# Substitutions in a minibinder against a DUF3052 domain-containing protein

The target was a bacterial DUF3052 domain-containing protein, possibly a single domain of a longer chain. Its modelled binding site consisted of several loops, a small part of a strand and a helix near the C-terminus.

Target sequence: MTQTGYSGRPLSRKLGLKPGMTCWRAEMPEDIADLLNAQEPGQLVMASPTPMLDCAHVFVREKDVLSLHLADLRDLLAPDGMIWVSWPKKSSKMPTTVTEDVIRDICLPMGLVDVKVCAVDTVWSGLKLVIRKEKRAEQKEKLAVQASRSAGNQSGQSNGR

Starting minibinder, 63 residues: MIELPPEELRRVRRDPVFSKLGAFAEAVEEALRRGEALTLTPRAREKLDFLMAYYEAKRRAAQ

Predicted complex (target, then binder):
Amino acid sequence: MTQTGYSGRPLSRKLGLKPGMTCWRAEMPEDIADLLNAQEPGQLVMASPTPMLDCAHVFVREKDVLSLHLADLRDLLAPDGMIWVSWPKKSSKMPTTVTEDVIRDICLPMGLVDVKVCAVDTVWSGLKLVIRKEKRAEQKEKLAVQASRSAGNQSGQSNGR
Amino acid sequence: MIELPPEELRRVRRDPVFSKLGAFAEAVEEALRRGEALTLTPRAREKLDFLMAYYEAKRRAAQ
């Protein structure tokens, strides 16, 4: 099905999905997942959240669920990675405790900032969150230390492939 | 683009990280079925290497 509306851009392009990105999805509707898989087949859709994650996309209706997702994902996100939060549009009439303001109230204290709004489909809005620029070096170091600490008993065979 | 030959794909399949790879695990299995290498971007290869090291160390720490 072709994209309708003014933008004409595929959803994968609106979401910034690129080949080689590790991506994790929570509660993504099957039709949206099928669309994104077709539009960007080069993404690496993970079975669970993993460190150095490039993209997470969480579909939520309840703010407590959102809060738990963001807390988990914040520590795993690549420094240049993104979290898309999708929640029901008011026009969908689907009950939700999530609004754009609720998302900001939860994410800003975690060092995440919202940078883009996007309609995902007729039911779901999307808000793109990224790590604040001034916290990205810290995130990079945290992930590198965790990997280095994990391999700390490696032998001195540096530069051996 | 970086090629992973079948012997390296078998190593990835045996690694505990494999259960976390989702669709990538399916690509590894398909490449092995065909006897073919799997091509990755440098970013994906770096991620795979990082994840394998990360979970190996977490396993050791939990002993």
């Amino acid at each position: 099905m072709t994209q309708t509306g003014y933008s004409g851009r595929p959803l994968s392009r609106k979401l910034g999905l690129k080949p080689g990105m590790t991506c994790w999805r929570a509660e993504m509707p099957e039709d949206i997942a099928d669309l994104l898989n077709a539009q960007e087949p080069g993404q690496l859709v993970m079975a669970s959240p993993t460190p150095m994650l490039d993209c997470a996309h969480v579909f939520v209706r309840e703010k407590d669920v959102l809060s738990l997702h963001l807390a988990d994902l914040r520590d795993l996100l690549a420094p240049d990675g993104m979290i898309w939060v999708s929640w029901p549009k008011k026009s969908s009439k689907m009950p939700t405790t999530v609004t754009e303001d609720v998302i900001r109230d939860i994410c800003l204290p975690m060092g995440l900032v919202d940078v883009k709004v996007c309609a995902v489909d007729t039911v779901w809005s999307g808000l793109k969150l990224v790590i604040r620029k001034e916290k990205r070096a810290e995130q990079k170091e945290k992930l590198a230390v965790q990997a280095s600490r994990s391999a700390g008993n490696q032998s001195g065979q540096s530069n051996g492939r | 683009m970086i090629e992973l030959p079948p012997e390296e794909l078998r190593r990835v399949r045996r690694d505990p990280v494999f259960s976390k790879l989702g669709a990538f695990a399916e690509a590894v299995e398909e490449a092995l079925r065909r006897g073919e290498a799997l091509t990755l971007t440098p970013r994906a290869r770096e991620k795979l290497d990082f994840l394998m090291a990360y979970y190996e160390a977490k396993r050791r720490a939990a002993q």

All structures were computed, and every binding outcome was judged from those models rather than measured. Each variant was made from the best design so far, called the parent, and compared with it.

Variant 1. The substitution p.Ala57Asn, in binder helix 3, was predicted to strengthen binding. The starting design could not be placed reliably on the target, whereas Asn57 hydrogen-bonded to the backbone of target Gln146 and Ala147. An amide can pair with exposed backbone groups at the end of a helix, which alanine's methyl cannot, and this probably helped anchor the binder. The variant became the parent.

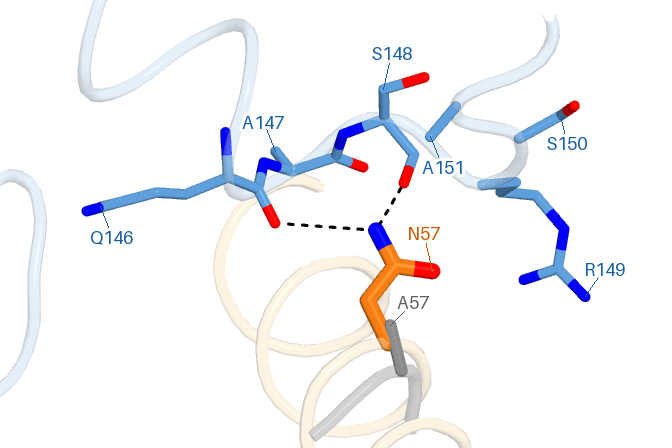
Binder p.Ala57Asn beside target Gln146 to Ala151, with the old side chain in gray, the new one in orange and target residues in blue. Each close-up shows one of several predicted models, with close polar atoms joined by dashes; only those that persist from model to model count as bonds in the text.

Variant 2. With p.Gly22Pro, in a binder loop, predicted binding was weaker. Gly22 had only grazed target Val45, Met46 and Ala47, and the proline variant had no dependable placement. The loop may have needed a backbone shape that glycine allows and proline's ring forbids, and Gly22 stayed.

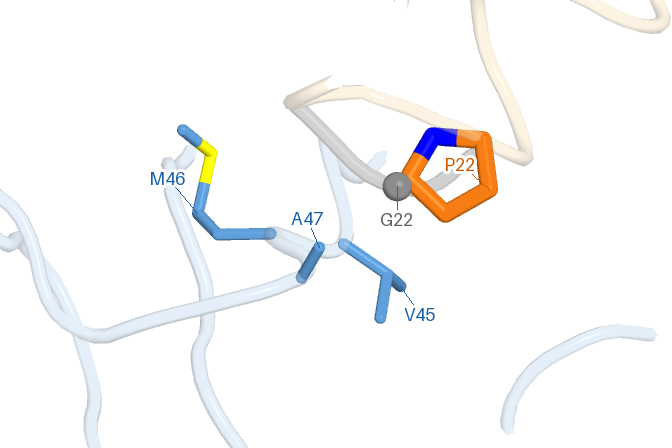
Binder p.Gly22Pro with target Val45, Met46 and Ala47.

Variant 3. In helix 2, p.Ala23Pro was predicted to be harmless but brought no gain, so the parent was kept. A backbone-to-backbone hydrogen bond between Ala23 and target Val45 gave way to proline packing against the same valine. The nonpolar contact may have compensated for the lost bond.

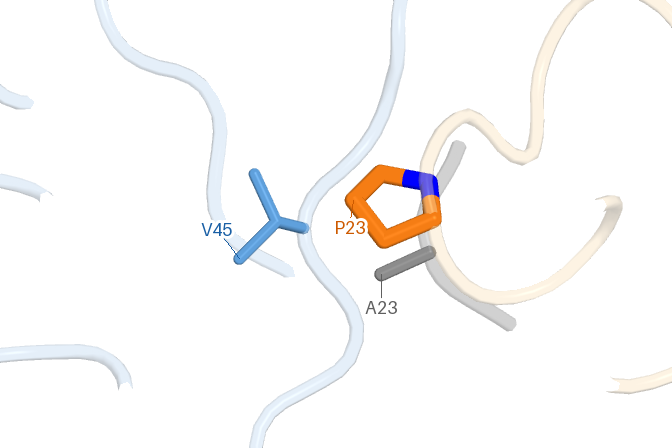
Binder p.Ala23Pro next to target Val45.

Variant 4. Predicted affinity was far lower for p.Ala25Pro/p.Ala44Gln/p.Leu51Tyr, which was dropped. In the parent, Ala25 in helix 2 had no consistent target contact, while in helix 3 Ala44 rested against target Leu44 and Leu51 against target Thr50 and Pro51. The variant had no reliable binding mode. Helix strain from proline or crowding by the larger side chains could have contributed, but their effects were not separated here.

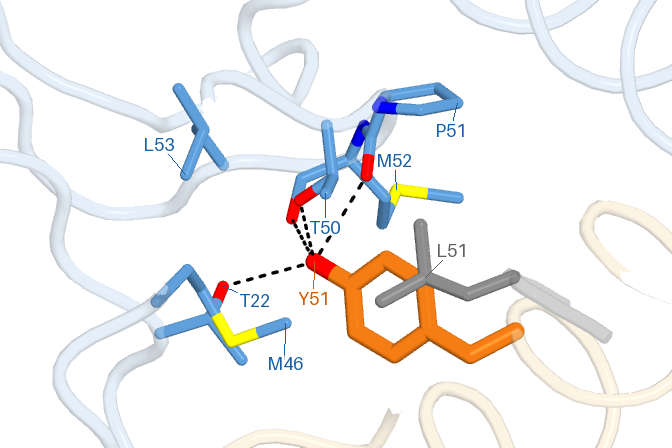
The binder's p.Leu51Tyr substitution with target Thr22, Met46 and Thr50 to Leu53.

Variant 5. On its own, p.Leu51Tyr was predicted to weaken binding and was not kept. Leucine's packing against target Thr50 and Pro51 gave way to an uncertain placement, suggesting that a long aromatic side chain fitted poorly there. The loss was smaller than in variant 4, so one or both of the other substitutions had probably added to that result.

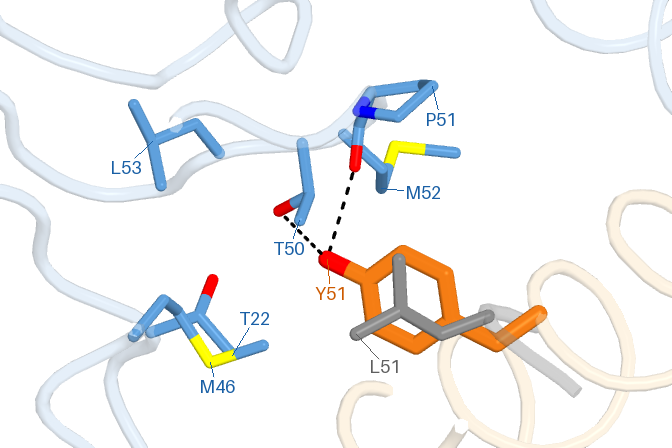
Binder p.Leu51Tyr near target Thr22, Met46, Thr50, Pro51 and Met52.

Variant 6. The helix 3 combination p.Lys47Arg/p.Leu51Tyr/p.Arg60Glu was predicted to be harmful, and the parent stood. Lys47 had packed against target Thr22 and Met52, hydrogen-bonded to the Met52 backbone and formed a salt bridge with target Asp54. Leu51 had lain against target Thr50 and Pro51, and Arg60 had no lasting contact. No convincing complex emerged. Tyr51 alone had given a similar loss, so little could be concluded about the other two substitutions.

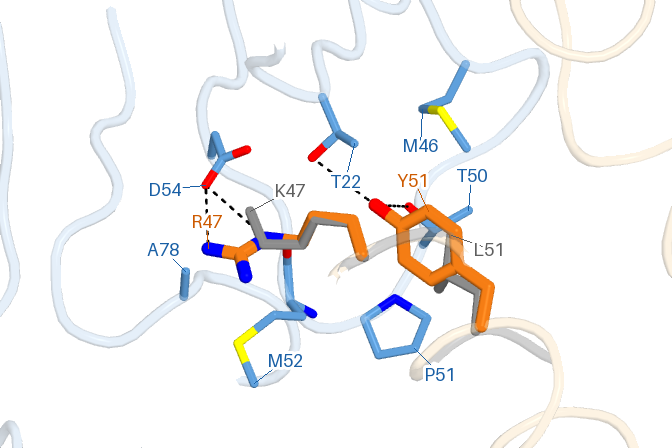
Binder p.Lys47Arg/p.Leu51Tyr with target residues including Thr22, Pro51, Met52 and Asp54.

Variant 7. For p.Tyr55Met, in helix 3, predicted affinity was lower. Tyr55 had packed against target Pro51, and with methionine the binder's position became uncertain. Aromatic rings often sit well against proline, a fit that a flexible side chain may not have reproduced. Tyr55 was retained.

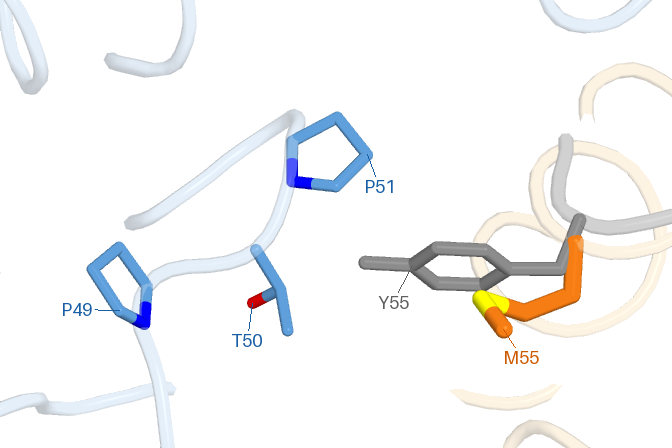
Binder p.Tyr55Met beside target Pro49, Thr50 and Pro51.

Variant 8. Together, p.Leu21Ile/p.Gly22Met/p.Tyr55His were predicted to weaken binding greatly and were discarded. Binder loop residues Leu21 and Gly22 had brushed target Val45, Met46 and Ala47, and Tyr55 had leaned on target Pro51. The variant could not be positioned with confidence. An altered loop shape or poorer ring packing was plausible, although no single substitution could be blamed.

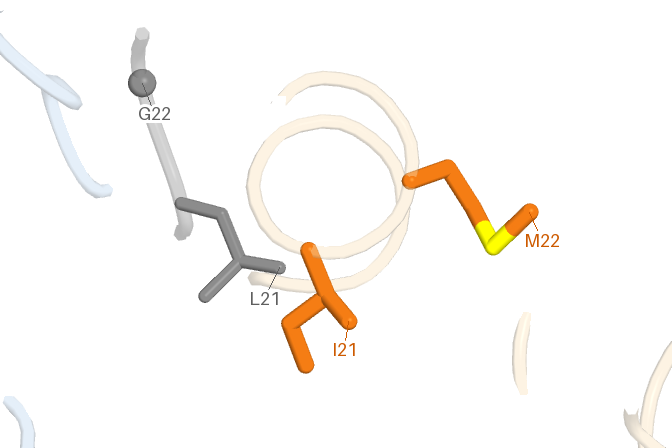
Binder p.Leu21Ile/p.Gly22Met, with the parent superimposed on the new pose and no target residue near enough to draw.

Variant 9. Predicted binding was stronger with p.Ala23Trp/p.Leu48Phe/p.Glu56Gln, and all three passed into the new parent. Binder position 23 exchanged its backbone hydrogen bond with target Val45 for tryptophan packing against target Leu44. Positions 48 and 56, in helix 3, had no persistent target contact before or after. Elsewhere, binder Lys20 lost a backbone hydrogen bond with target Ala47, and both Lys20 and Leu51 stopped packing against target Thr50. Covering a leucine with the broad indole ring may have outweighed those losses, but Trp23 was never tested alone.

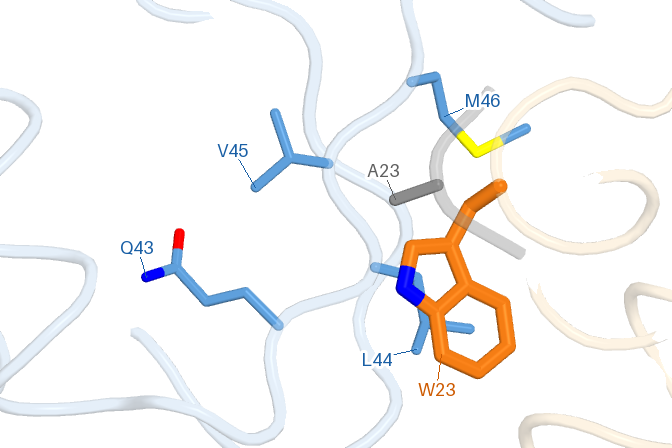
Binder p.Ala23Trp with target Gln43 to Met46, the previous binder overlaid on the new pose.

Variant 10. In helix 3, p.Phe50Tyr was predicted to be very harmful and was rejected. Phe50 had nestled among target Pro51, Met52, Leu143 and Ala147, bridging a loop and the helix, whereas the tyrosine variant had no trustworthy placement. The added hydroxyl probably lacked room or a hydrogen-bond partner in this nonpolar patch.

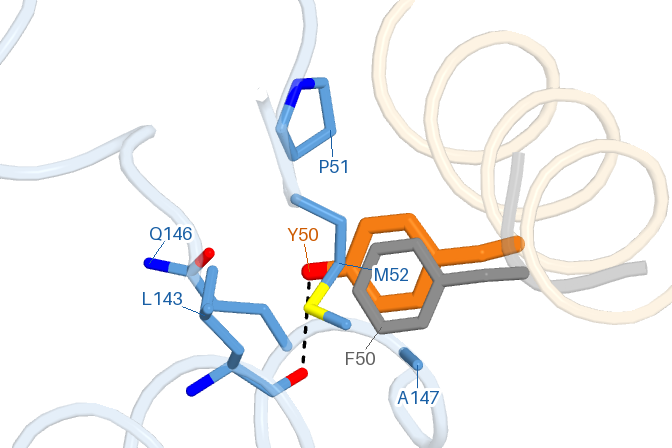
Binder p.Phe50Tyr among target Pro51, Met52, Leu143, Gln146 and Ala147.

Variant 11. With p.Tyr55Leu, predicted affinity was much lower, and tyrosine again stayed. In this parent Tyr55 only skimmed target Thr50 and Pro51, yet leucine left the binding mode unresolved. Such light contact did not explain the size of the loss; the ring may also have supported the binder's own fold.

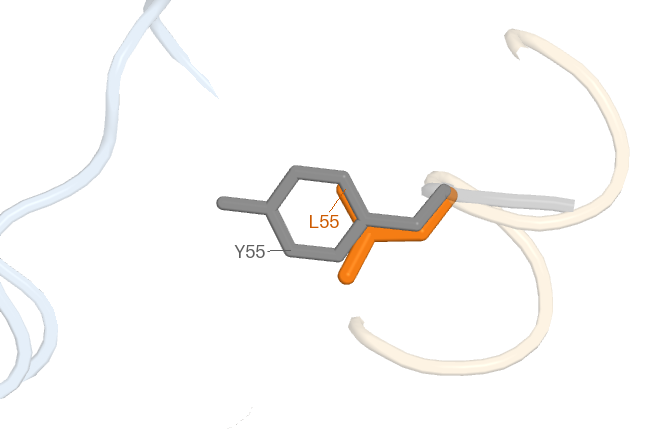
Binder p.Tyr55Leu, with the parent aligned to the new pose and no target residue within drawing distance.

Variant 12. Tried on the current parent, p.Leu51Tyr was predicted to weaken binding severely and was set aside. Leu51 had still packed against target Pro51, and tyrosine once more gave no reliable complex. Losses in two backgrounds supported the inference that this spot suited a more compact aliphatic side chain.

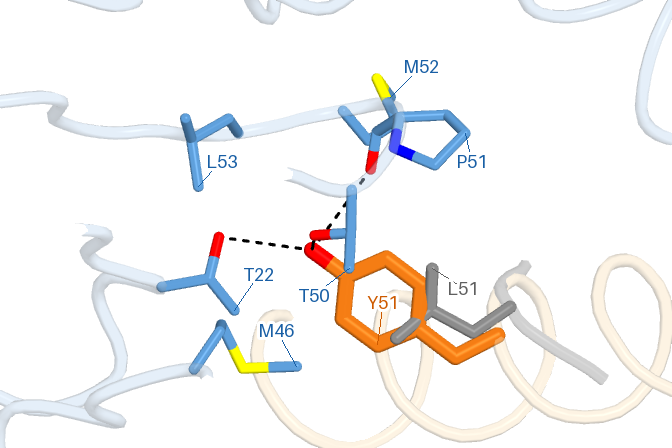
Binder p.Leu51Tyr alongside target Thr22, Met46 and Thr50 to Leu53.

Variant 13. Near the end of helix 3, p.Arg60Tyr made predicted binding far weaker. Arg60 had made only glancing contact with target Arg149 and Asn153, and the tyrosine variant could not be placed securely. Those slight contacts did not account for so large an effect. The parent was unchanged.

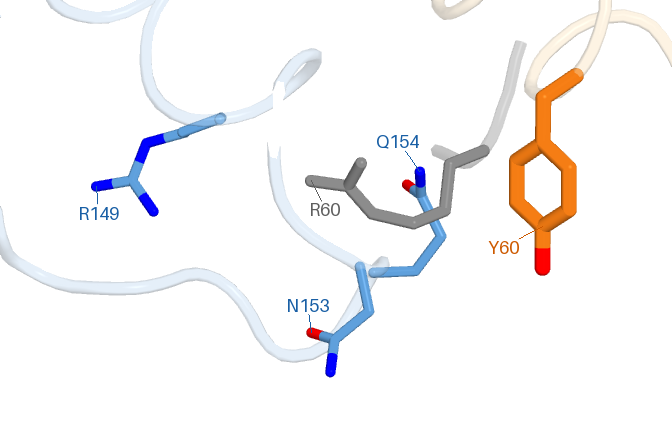
Binder p.Arg60Tyr with target Arg149, Asn153 and Gln154.

Variant 14. The loop substitution p.Leu21Val was predicted to be harmful and was not adopted. Both leucine and valine only just reached target Met46, so the contacts offered no explanation. The shorter, beta-branched valine might have changed the loop's shape or its packing within the binder.

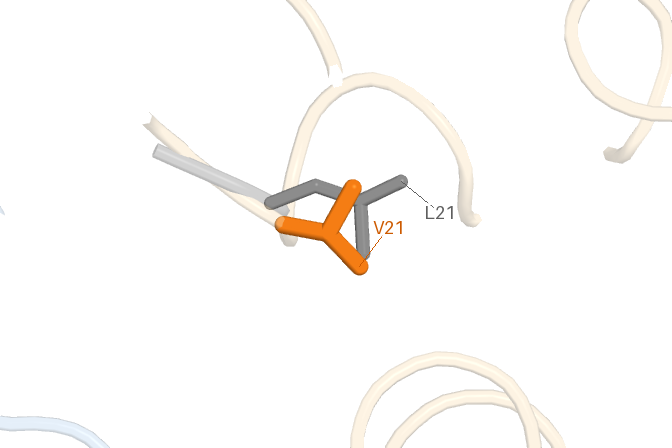
Binder p.Leu21Val, with no target residue close enough to be shown.

Variant 15. Predicted affinity was far lower after p.Ala53Asp, in helix 3, so alanine remained. Ala53 had sat against target Ala147, and the aspartate variant had no well-defined placement. A close fit between two alanines probably left little space for a carboxylate, which is also costly to remove from water.

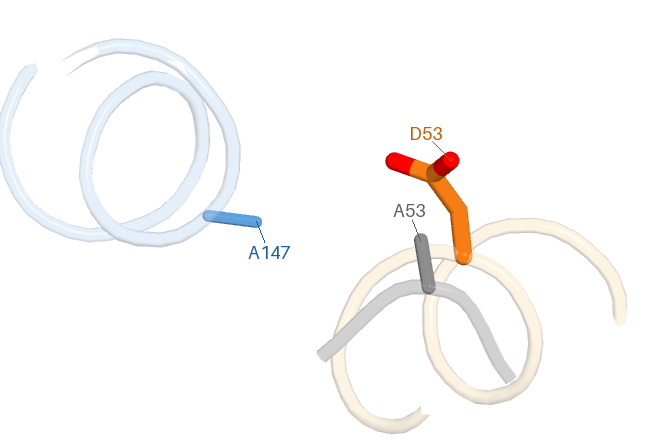
Binder p.Ala53Asp beside target Ala147.

Variant 16. The reversion p.Asn57Ala was predicted to weaken binding. In this parent Asn57 hydrogen-bonded to the backbone of target Gln146 and Ser148, whereas alanine kept only a faint contact with Gln146. This mirrored variant 1 and supported a role for the amide's hydrogen bonds. Asn57 was kept.

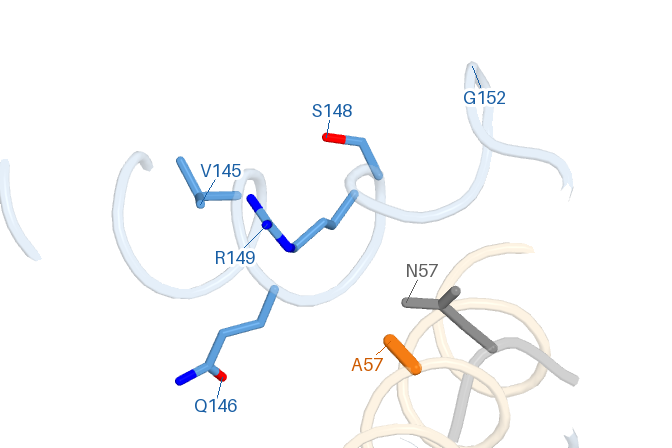
Binder p.Asn57Ala with target Val145, Gln146, Ser148, Arg149 and Gly152.

Variant 17. The substitution p.Leu51Glu was predicted to be highly harmful and went no further. Leucine had packed against target Pro51, while glutamate left no credible binding arrangement. A charged group was probably a poor partner for the proline ring. Taken with the tyrosine variants, this suggested that both size and nonpolar character mattered here.

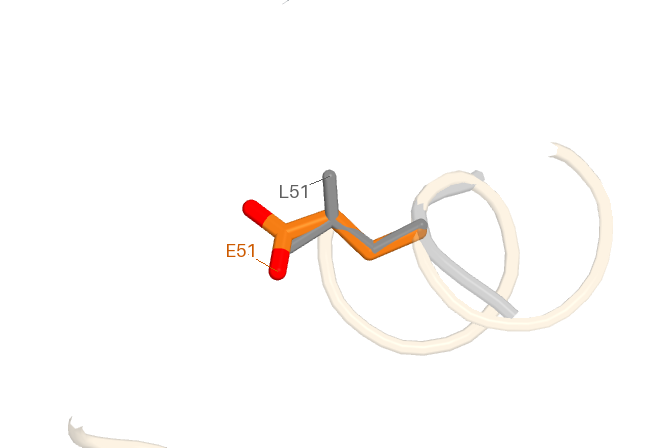
Binder p.Leu51Glu, with the parent overlaid on the new pose and no target residue near enough to appear.

Variant 18. With p.Lys47Arg alone, predicted binding was much stronger, and the variant became the parent. Arginine kept lysine's packing against target Thr22 and Met52, its hydrogen bond to the Met52 backbone and its salt bridge with target Asp54. The unchanged partners did not explain the gain, though the flat guanidinium group may have engaged them with better geometry. In variant 6, the accompanying substitutions or the earlier parent may have hidden this benefit.

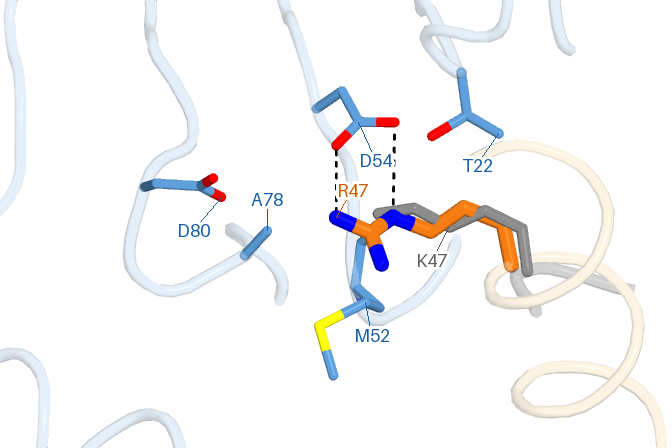
Binder p.Lys47Arg with target Thr22, Met52, Asp54, Ala78 and Asp80.

Variant 19. Predicted affinity was about the same with p.Arg60Leu, so the parent was retained. Arg60 had packed against target Arg149, bringing two positive charges close, while leucine made no regular target contact. Lost packing and relieved repulsion may have cancelled out. Arginine thus seemed dispensable, and the loss in variant 13 may have been specific to tyrosine or to that parent.

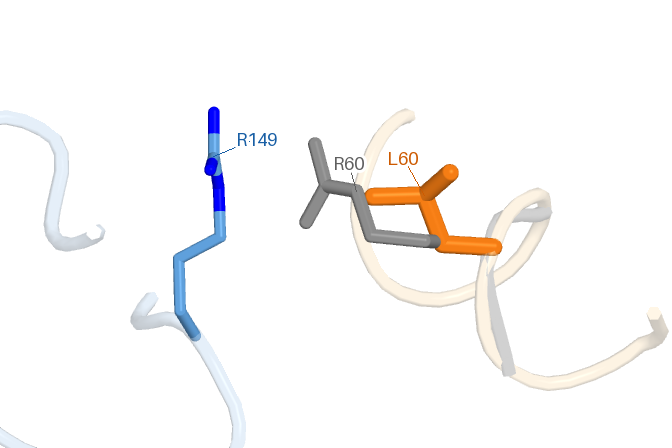
Binder p.Arg60Leu next to target Arg149.

The best design was variant 18, which carried p.Ala23Trp/p.Lys47Arg/p.Leu48Phe/p.Glu56Gln/p.Ala57Asn. Its interface was modelled with confidence, and its predicted binding was far stronger than that of the starting design.

Final sequence: MIELPPEELRRVRRDPVFSKLGWFAEAVEEALRRGEALTLTPRARERFDFLMAYYQNKRRAAQ

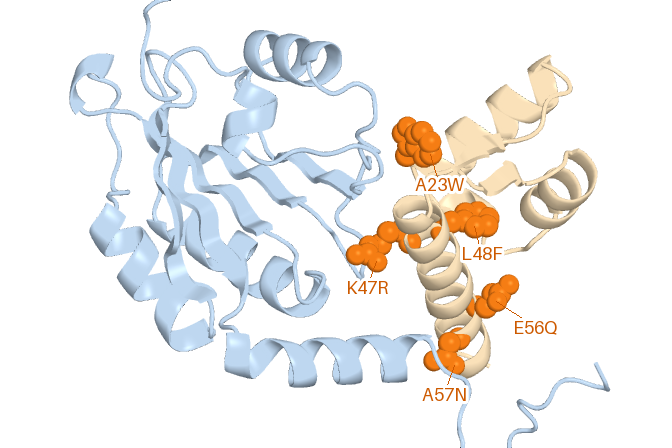
The whole final complex, with the target in pale blue, the binder in pale orange and side chains that differ from the start as orange spheres.

The predictions favored an interface carried mainly by binder helix 3, with a nonpolar center between polar anchors. At the center, they preferred phenylalanine at position 50 against target Pro51, Met52, Leu143 and Ala147, leucine at 51 against target Thr50 and Pro51, and a small alanine at 53 against target Ala147. Binder Tyr54, never varied, added packing against target Pro51 and Gln146.

At one end, the models favored arginine over lysine at binder position 47, facing target Asp54, while the unvaried binder Arg43 formed salt bridges with target Asp54 and Asp80. At the other, they favored asparagine at 57, bonded to the target backbone. From helix 2, Trp23 and Phe24 covered target Leu44, although neither contribution was isolated.

The predictions disfavored a hydroxyl on the binder's Phe50 ring, acidic residues at 51 or 53, and tyrosine at 51 or 60. They also favored keeping binder Leu21, Gly22 and Tyr55, where every replacement tried lowered predicted affinity despite their modest contact with the target.